User: How does a binder grip a site where greasy side chains on strands lie beside a histidine and acidic residues? It has to cover the nonpolar surface without leaving polar groups unpaired. My target is a calcium-binding protein from Burkholderiaceae, and the design is an 89-residue minibinder.

Target: MEEQLSLPFKACVRKTMASSPLPAGEQVSVTALAHGDLCRVGIFVWARWGERDVVAPLAQLVPVASNKPTRVVVADWHYWYDQNYAF

Starting binder: SNIRLYQISPSVAVIVDGDNIILALKDKKTGEPWSVEIKKKGLNRLIVRHGKKTYLVYLNGKSVPVKDKHLRKIIEEAMRHFRAFLAAQ

Structure prediction before any mutation:
Amino acid sequence: MEEQLSLPFKACVRKTMASSPLPAGEQVSVTALAHGDLCRVGIFVWARWGERDVVAPLAQLVPVASNKPTRVVVADWHYWYDQNYAF
Amino acid sequence: SNIRLYQISPSVAVIVDGDNIILALKDKKTGEPWSVEIKKKGLNRLIVRHGKKTYLVYLNGKSVPVKDKHLRKIIEEAMRHFRAFLAAQ
Repeated sequence: MEEQLSLPFKACVRKTMASSPLPAGEQVSVTALAHGDLCRVGIFVWARWGERDVVAPLAQLVPVASNKPTRVVVADWHYWYDQNYAF
Repeated sequence: SNIRLYQISPSVAVIVDGDNIILALKDKKTGEPWSVEIKKKGLNRLIVRHGKKTYLVYLNGKSVPVKDKHLRKIIEEAMRHFRAFLAAQ
């Protein structure tokens, strides 16, 4: 995956995930890439949640009021993630 | 997919991705993100990432053979977290 995310960007947590502390419906600011590789299963980001910094899977997050390239990149990742890991 | 994520502190998280353990770090002084990856078994090779830069570092036992002081400190910090994480498992 190419680095086309415009950081930072605001995002909403779309669902709870066992591997993440973020509850669905929360708003966070994605501040940095924590881990991600085109040859890897997961992309993880640093997110500001209130006064805390946490690492969360990008698949858990939906950009809010971000630029179009960021929305497209994240949507493309959600599509790949949901096709490959939902089953 | 059996990816596990552990929040260690506000500046450190561990990601377990198959045979790989990844430490996501924030530099305490600059706030800059780093990641350090090692395989659970096999080679003593670290993959260190910072921005667009990737470093391949080969450990010699517990020695970190790196001349750059900043890179060495990041690796030493990461190895402390790896050891503590593995000991807690």

Expert: The structures and effects discussed here come from computation, not experiment. At the start, binder Ile3, Leu5, Ala13 and Ile15 cover the target's Val41, Phe44 and Val55, while binder Gln7 hydrogen-bonds to the Val55 backbone. Binder Ala24 and Lys26 meet target Trp46.

User: Binder Lys26 also forms a salt bridge with target Asp53. Does Lys26Trp reduce affinity for the target?

Expert: Yes, predicted affinity falls sharply, and the variant has no reliable placement. Tryptophan cannot form that salt bridge, and its ring may not fit where the slender lysine lies.

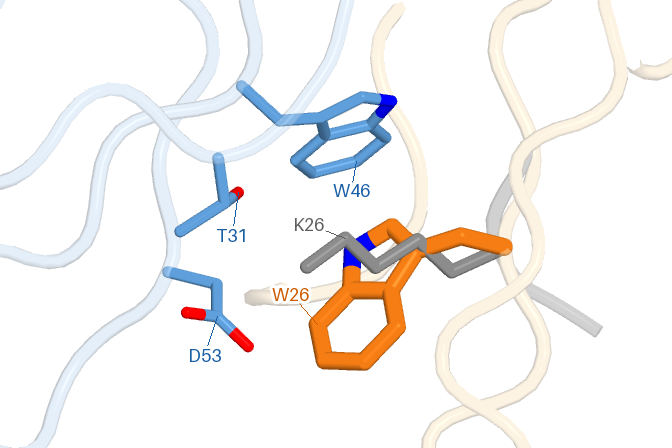
Lys26Trp laid onto the earlier pose near target Thr31, Trp46 and Asp53, with the old side chain gray, the new one orange and target residues blue. Only one of the repeated predictions is pictured each time, with dashes for its possible hydrogen bonds; a bond that most other predictions lack is treated as absent in the text.

User: Binder Ser11, in a loop, only grazes target Trp46. Should Ser11Ile be avoided?

Expert: No, it boosts predicted binding and gives the best design so far, on which we build. Ile11 still only grazes Trp46. Elsewhere, binder Ser35 gains a hydrogen bond to target His35, and binder Ile3 leaves target Phe44, so the benefit may be indirect.

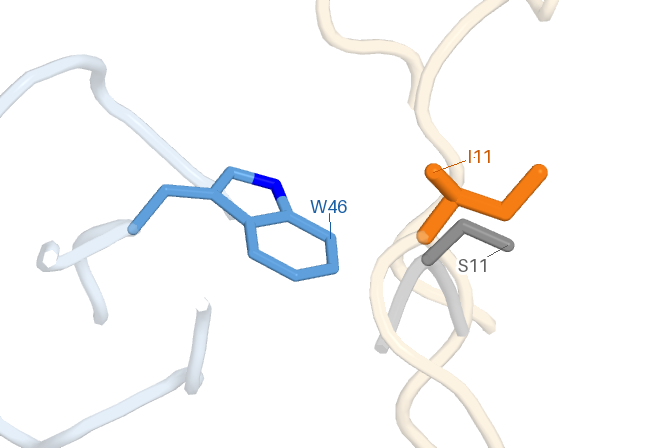
Ser11Ile beside target Trp46.

User: Binder Pro33, on strand 4, rests against target Ala32. Can Pro33Trp be regarded as beneficial?

Expert: No, it is predicted to be highly detrimental. No dependable pose emerges, perhaps because this spot needs proline's compact ring or its restraint on the backbone.

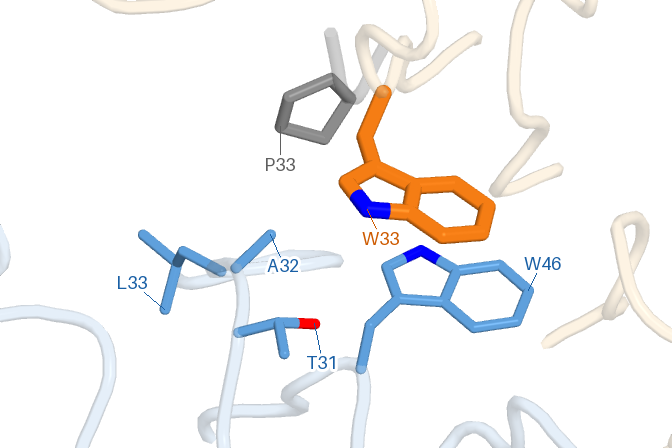
Pro33Trp with target Thr31, Ala32, Leu33 and Trp46.

User: On binder strand 3, Leu25 brushes target Trp46 and Lys26 lies against it. Does Leu25Trp/Lys26Asn make this a weaker binder?

Expert: Yes, far weaker in the prediction, with no trustworthy arrangement of the complex. Asparagine lacks lysine's reach and charge, but the added tryptophan could also be responsible.

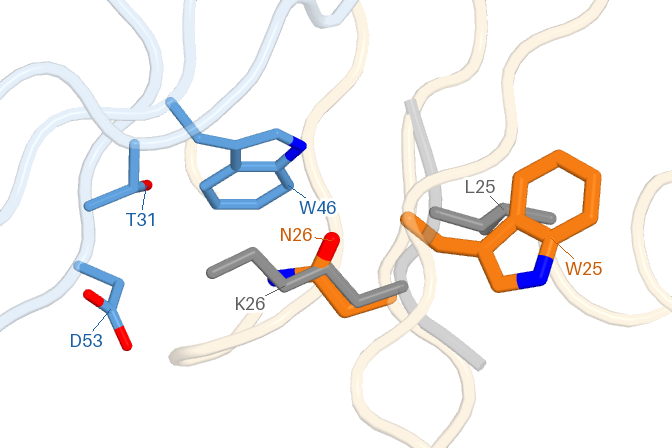
Leu25Trp/Lys26Asn with target Thr31, Trp46 and Asp53.

User: Binder Asp17, on strand 2, touches target Val41. Does changing it along with the lysine on target Trp46, as Asp17Gly/Lys26Tyr, reduce affinity?

Expert: Yes, computed affinity drops greatly. Tyr26 still meets Trp46, but Gly17 makes no lasting contact, and binder Arg49 sits near the like charge of target Arg40. Glycine may loosen the strand and tyrosine removes a positive charge, though their effects cannot be separated.

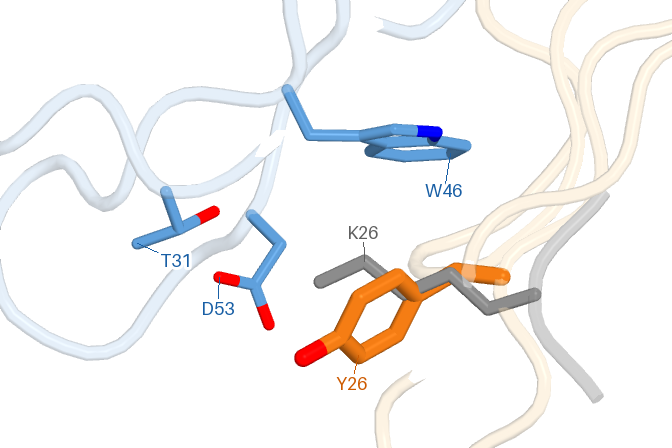
Lys26Tyr with target Thr31, Trp46 and Asp53.

User: Binder Ile22, on strand 3, contacts target His35 and Val41, while binder Ser35, on strand 4, hydrogen-bonds to that histidine. Should Ile22Trp/Ser35Tyr be avoided?

Expert: Yes, predicted binding drops steeply, and the binder's position becomes uncertain. Two large aromatic side chains probably crowd the target's His35 loop.

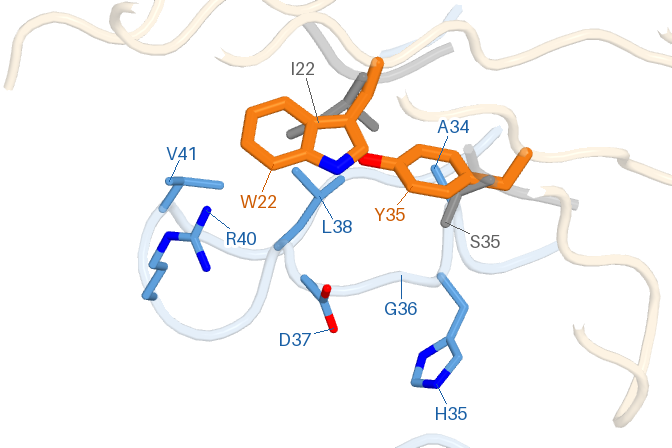
Ile22Trp/Ser35Tyr with target residues including His35, Asp37 and Val41.

User: Binder Ile15, on strand 2, sits against target Phe44. Can Ile15Glu be regarded as beneficial?

Expert: No, it is modelled as severely detrimental, with no convincing pose. Burying a carboxylate against phenylalanine would cost it water without supplying a partner.

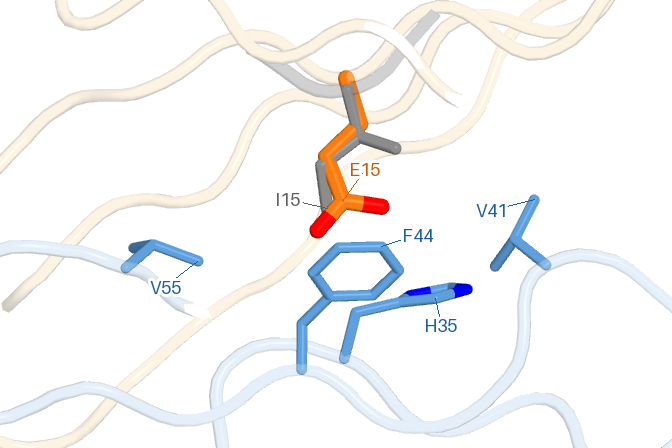
Ile15Glu laid onto the earlier pose, with target His35, Val41, Phe44 and Val55.

User: With Ile11 present, binder Lys26 still leans on target Trp46. Does Lys26Trp make this version a weaker binder?

Expert: Yes, it is predicted to be much weaker and again cannot be placed reliably. Every variant replacing this lysine fares badly, which suggests that its flexible chain and positive tip suit the surface by target Trp46 and Asp53.

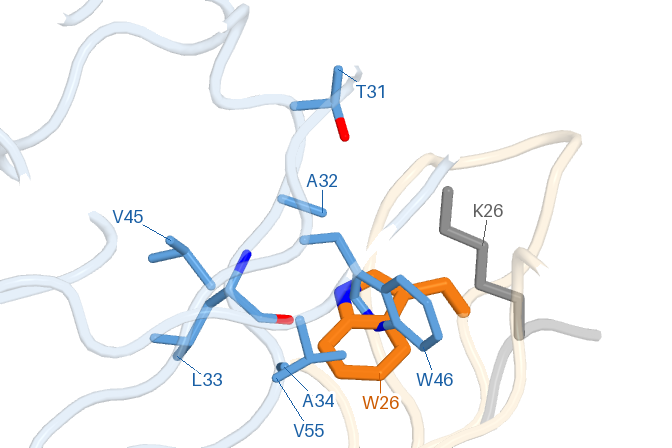
Lys26Trp laid onto the earlier pose, with target residues including Ala32, Trp46 and Val55.

User: Back at binder Ile15, against target Phe44, does Ile15Lys reduce affinity?

Expert: Yes, expected affinity decreases greatly, and no clear binding mode appears. Since both charges do poorly, the position probably needs a nonpolar side chain.

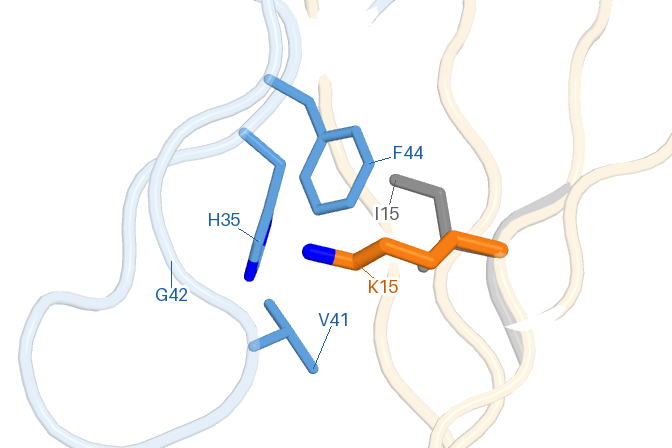
Ile15Lys laid onto the earlier pose, with target His35, Val41, Gly42 and Phe44.

User: On binder strand 4, Glu32 has no steady target contact and Trp34 skims target Ala34. Should Glu32Lys/Trp34Tyr be avoided?

Expert: No, it boosts predicted binding, and both substitutions join Ser11Ile in the best design so far. Neither new residue gains a contact. However, binder Arg49 forms a salt bridge with target Asp37, binder Ser1 meets target Tyr85, and binder Ser35 shifts its hydrogen bond from target His35 to the Gly36 backbone. Binder Lys52 loses its contact and salt bridge with target Glu3. A small repositioning may explain the gain, which cannot be assigned to either substitution alone.

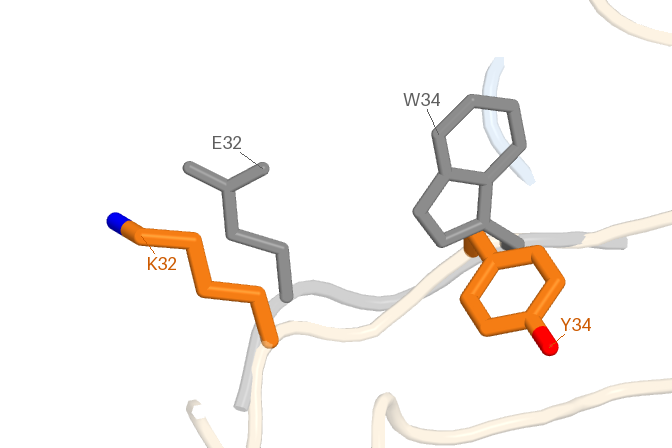
Glu32Lys/Trp34Tyr, with no target residue close enough to be drawn.

User: Binder Leu5, on strand 1, contacts target Phe44 and Val55, and binder Ala24, on strand 3, contacts target Ala34 and Trp46. Can Leu5Gln/Ala24Val be regarded as beneficial?

Expert: No, it is predicted to be detrimental. Gln5 touches target Ser19 and hydrogen-bonds to the Val55 backbone but leaves Phe44. Val24 keeps alanine's contacts and adds Val55. Among other shifts, binder Glu37 pairs with target Arg40, while binder Lys26 loses its salt bridge to target Asp53. The new polar contacts may not repay the loss of that bridge and of nonpolar cover on Phe44.

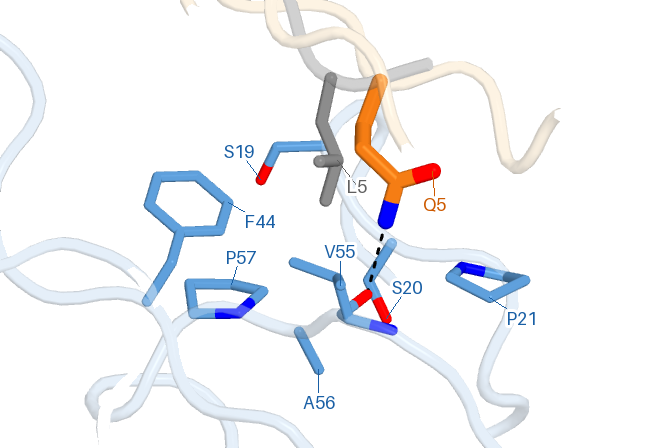
Leu5Gln with target residues including Ser19, Phe44 and Val55.

User: Does Leu5Val, at that same contact with target Phe44 and Val55, make this a weaker binder?

Expert: No, a stronger one by prediction, and it is carried into the best design so far. Val5 keeps both contacts and adds target Ser19. Binder Gln7 gains target Val54, while binder Ala24 loses target Ala34. Valine stays nonpolar and favors strands, and its smaller size may let this strand settle closer.

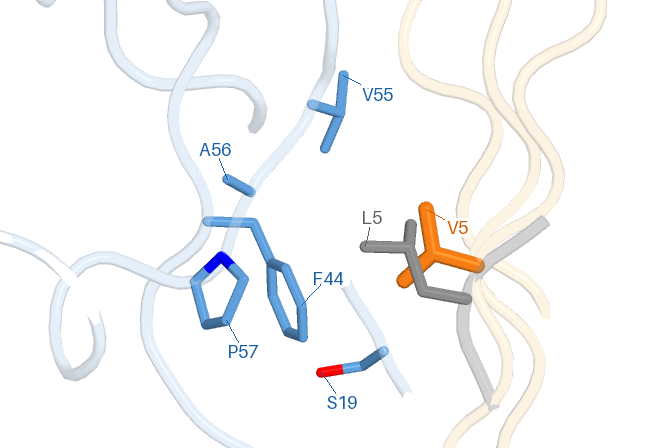
Leu5Val with target residues including Ser19, Phe44 and Val55.

User: Binder Ser35 now rests on target His35. Does Ser35Glu reduce affinity?

Expert: Yes, modelled affinity decreases. Glu35 hydrogen-bonds to His35, and binder Ile22 gains contact with target His35 and Val41, but the bridge from binder Lys26 to target Asp53 disappears. The local gain may come at the expense of fit elsewhere.

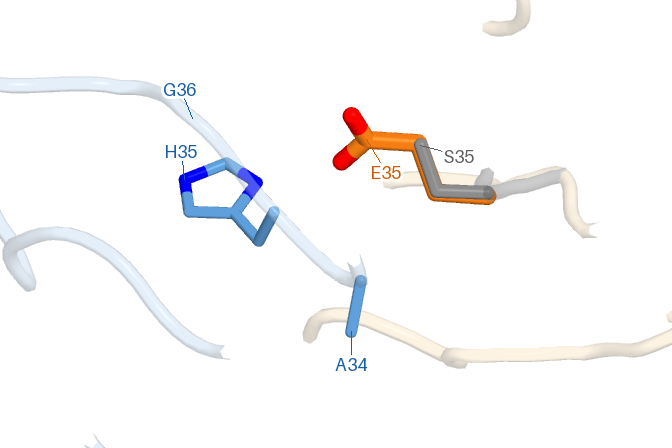
Ser35Glu with target Ala34, His35 and Gly36.

User: Binder Ile3, in a loop, touches target Val41, while binder Val36, on strand 4, has no lasting target contact. Should Ile3Val/Val36Leu be avoided?

Expert: Not necessarily; it is predicted to be neutral, though it is not kept. Val3 trades Val41 for target Phe44, Leu36 stays off the interface, and binder Ala24 regains target Ala34. One nonpolar contact seems to stand in for another.

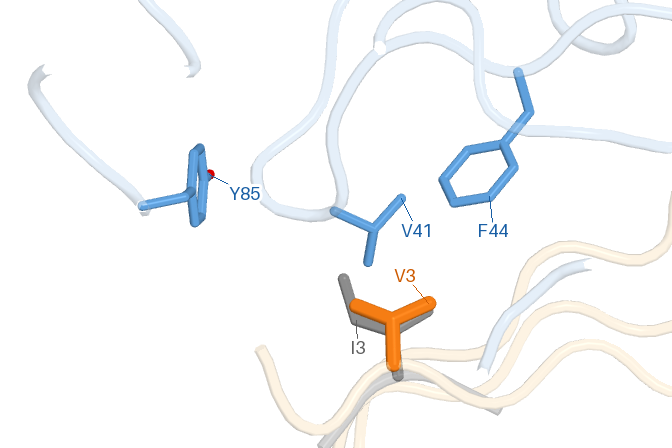
Ile3Val with target Val41, Phe44 and Tyr85.

User: Binder Val12, on strand 2, scarcely reaches target Trp46. Can Val12Leu be regarded as beneficial?

Expert: No, it is computed to be inconsequential, so valine stays. Leu12 is just as peripheral, which probably explains the result, although binder Ile22 picks up target His35.

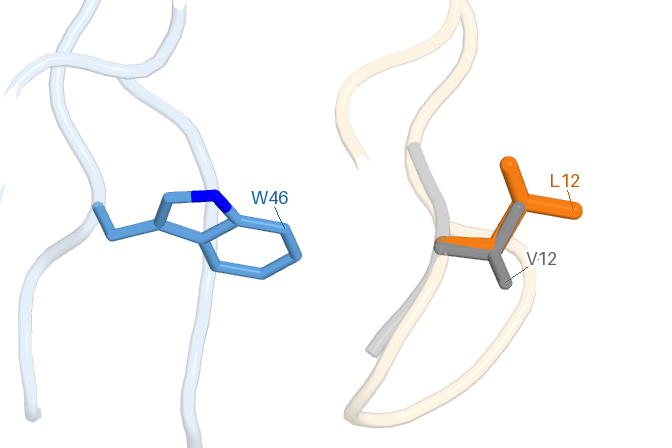
Val12Leu beside target Trp46.

User: Returning to binder Ile3 on target Val41, does Ile3Leu make this a weaker binder?

Expert: No, predicted binding is essentially unchanged, and isoleucine stays. Leu3 reaches both Val41 and Phe44 of the target, but binder Val5 loses target Val55, so the changes may cancel.

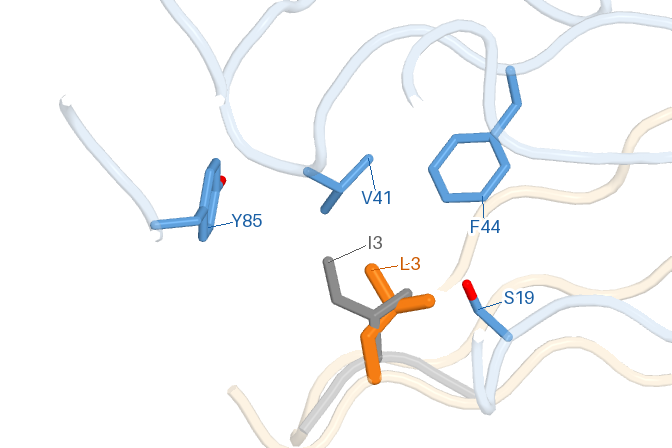
Ile3Leu with target Ser19, Val41, Phe44 and Tyr85.

User: Binder Pro33 still sits on target Ala32. Does Pro33Lys reduce affinity?

Expert: Yes, predicted affinity falls a long way. Lys33 keeps Ala32, hydrogen-bonds to target Thr31 and lies against target Trp46. Meanwhile, binder Lys26 loses Trp46 and binder Val5 loses target Val55. The new lysine may displace Lys26, and the similar outcome with tryptophan suggests that proline's compactness or rigidity matters.

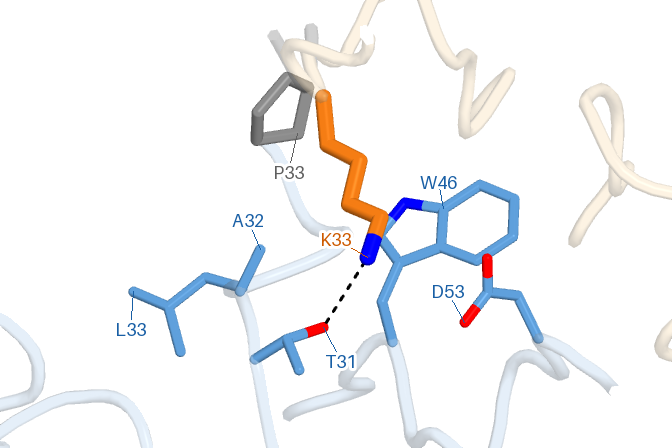
Pro33Lys with target residues including Thr31, Ala32 and Trp46.

User: Which design is best overall?

Expert: The one carrying Leu5Val/Ser11Ile/Glu32Lys/Trp34Tyr. It is predicted to bind far better than the starting design, and its interface is modelled with confidence.

Final binder: SNIRVYQISPIVAVIVDGDNIILALKDKKTGKPYSVEIKKKGLNRLIVRHGKKTYLVYLNGKSVPVKDKHLRKIIEEAMRHFRAFLAAQ

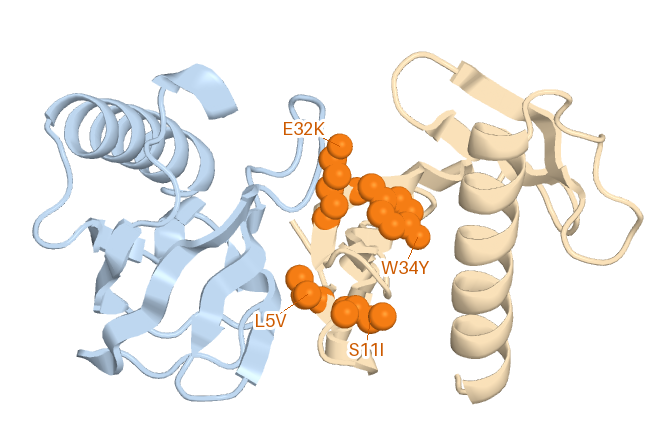
The whole final complex, with the target pale blue, the binder pale orange and the side chains that differ from the start as orange spheres.

User: What does this target want from a binder?

Expert: The predictions favor modest nonpolar side chains over target Phe44 and Val55, supplied by binder Val5, Ala13 and Ile15, with binder Gln7 hydrogen-bonding to the Val55 backbone. At target Trp46 they favor binder Ala24 and Lys26, the lysine also pairing with target Asp53. Compact binder Pro33 and Ser35 suit target Ala32 and His35, and binder Arg49 offers a positive partner to target Asp37.

Binder positions 3 and 12 tolerate the similar aliphatic residues tried, and positions with little direct contact can still improve predicted binding. The predictions argue against charge at binder position 15, replacing Lys26, long or bulky residues at position 33, and new hydrogen bonds that come at the cost of established packing or the salt bridge to target Asp53.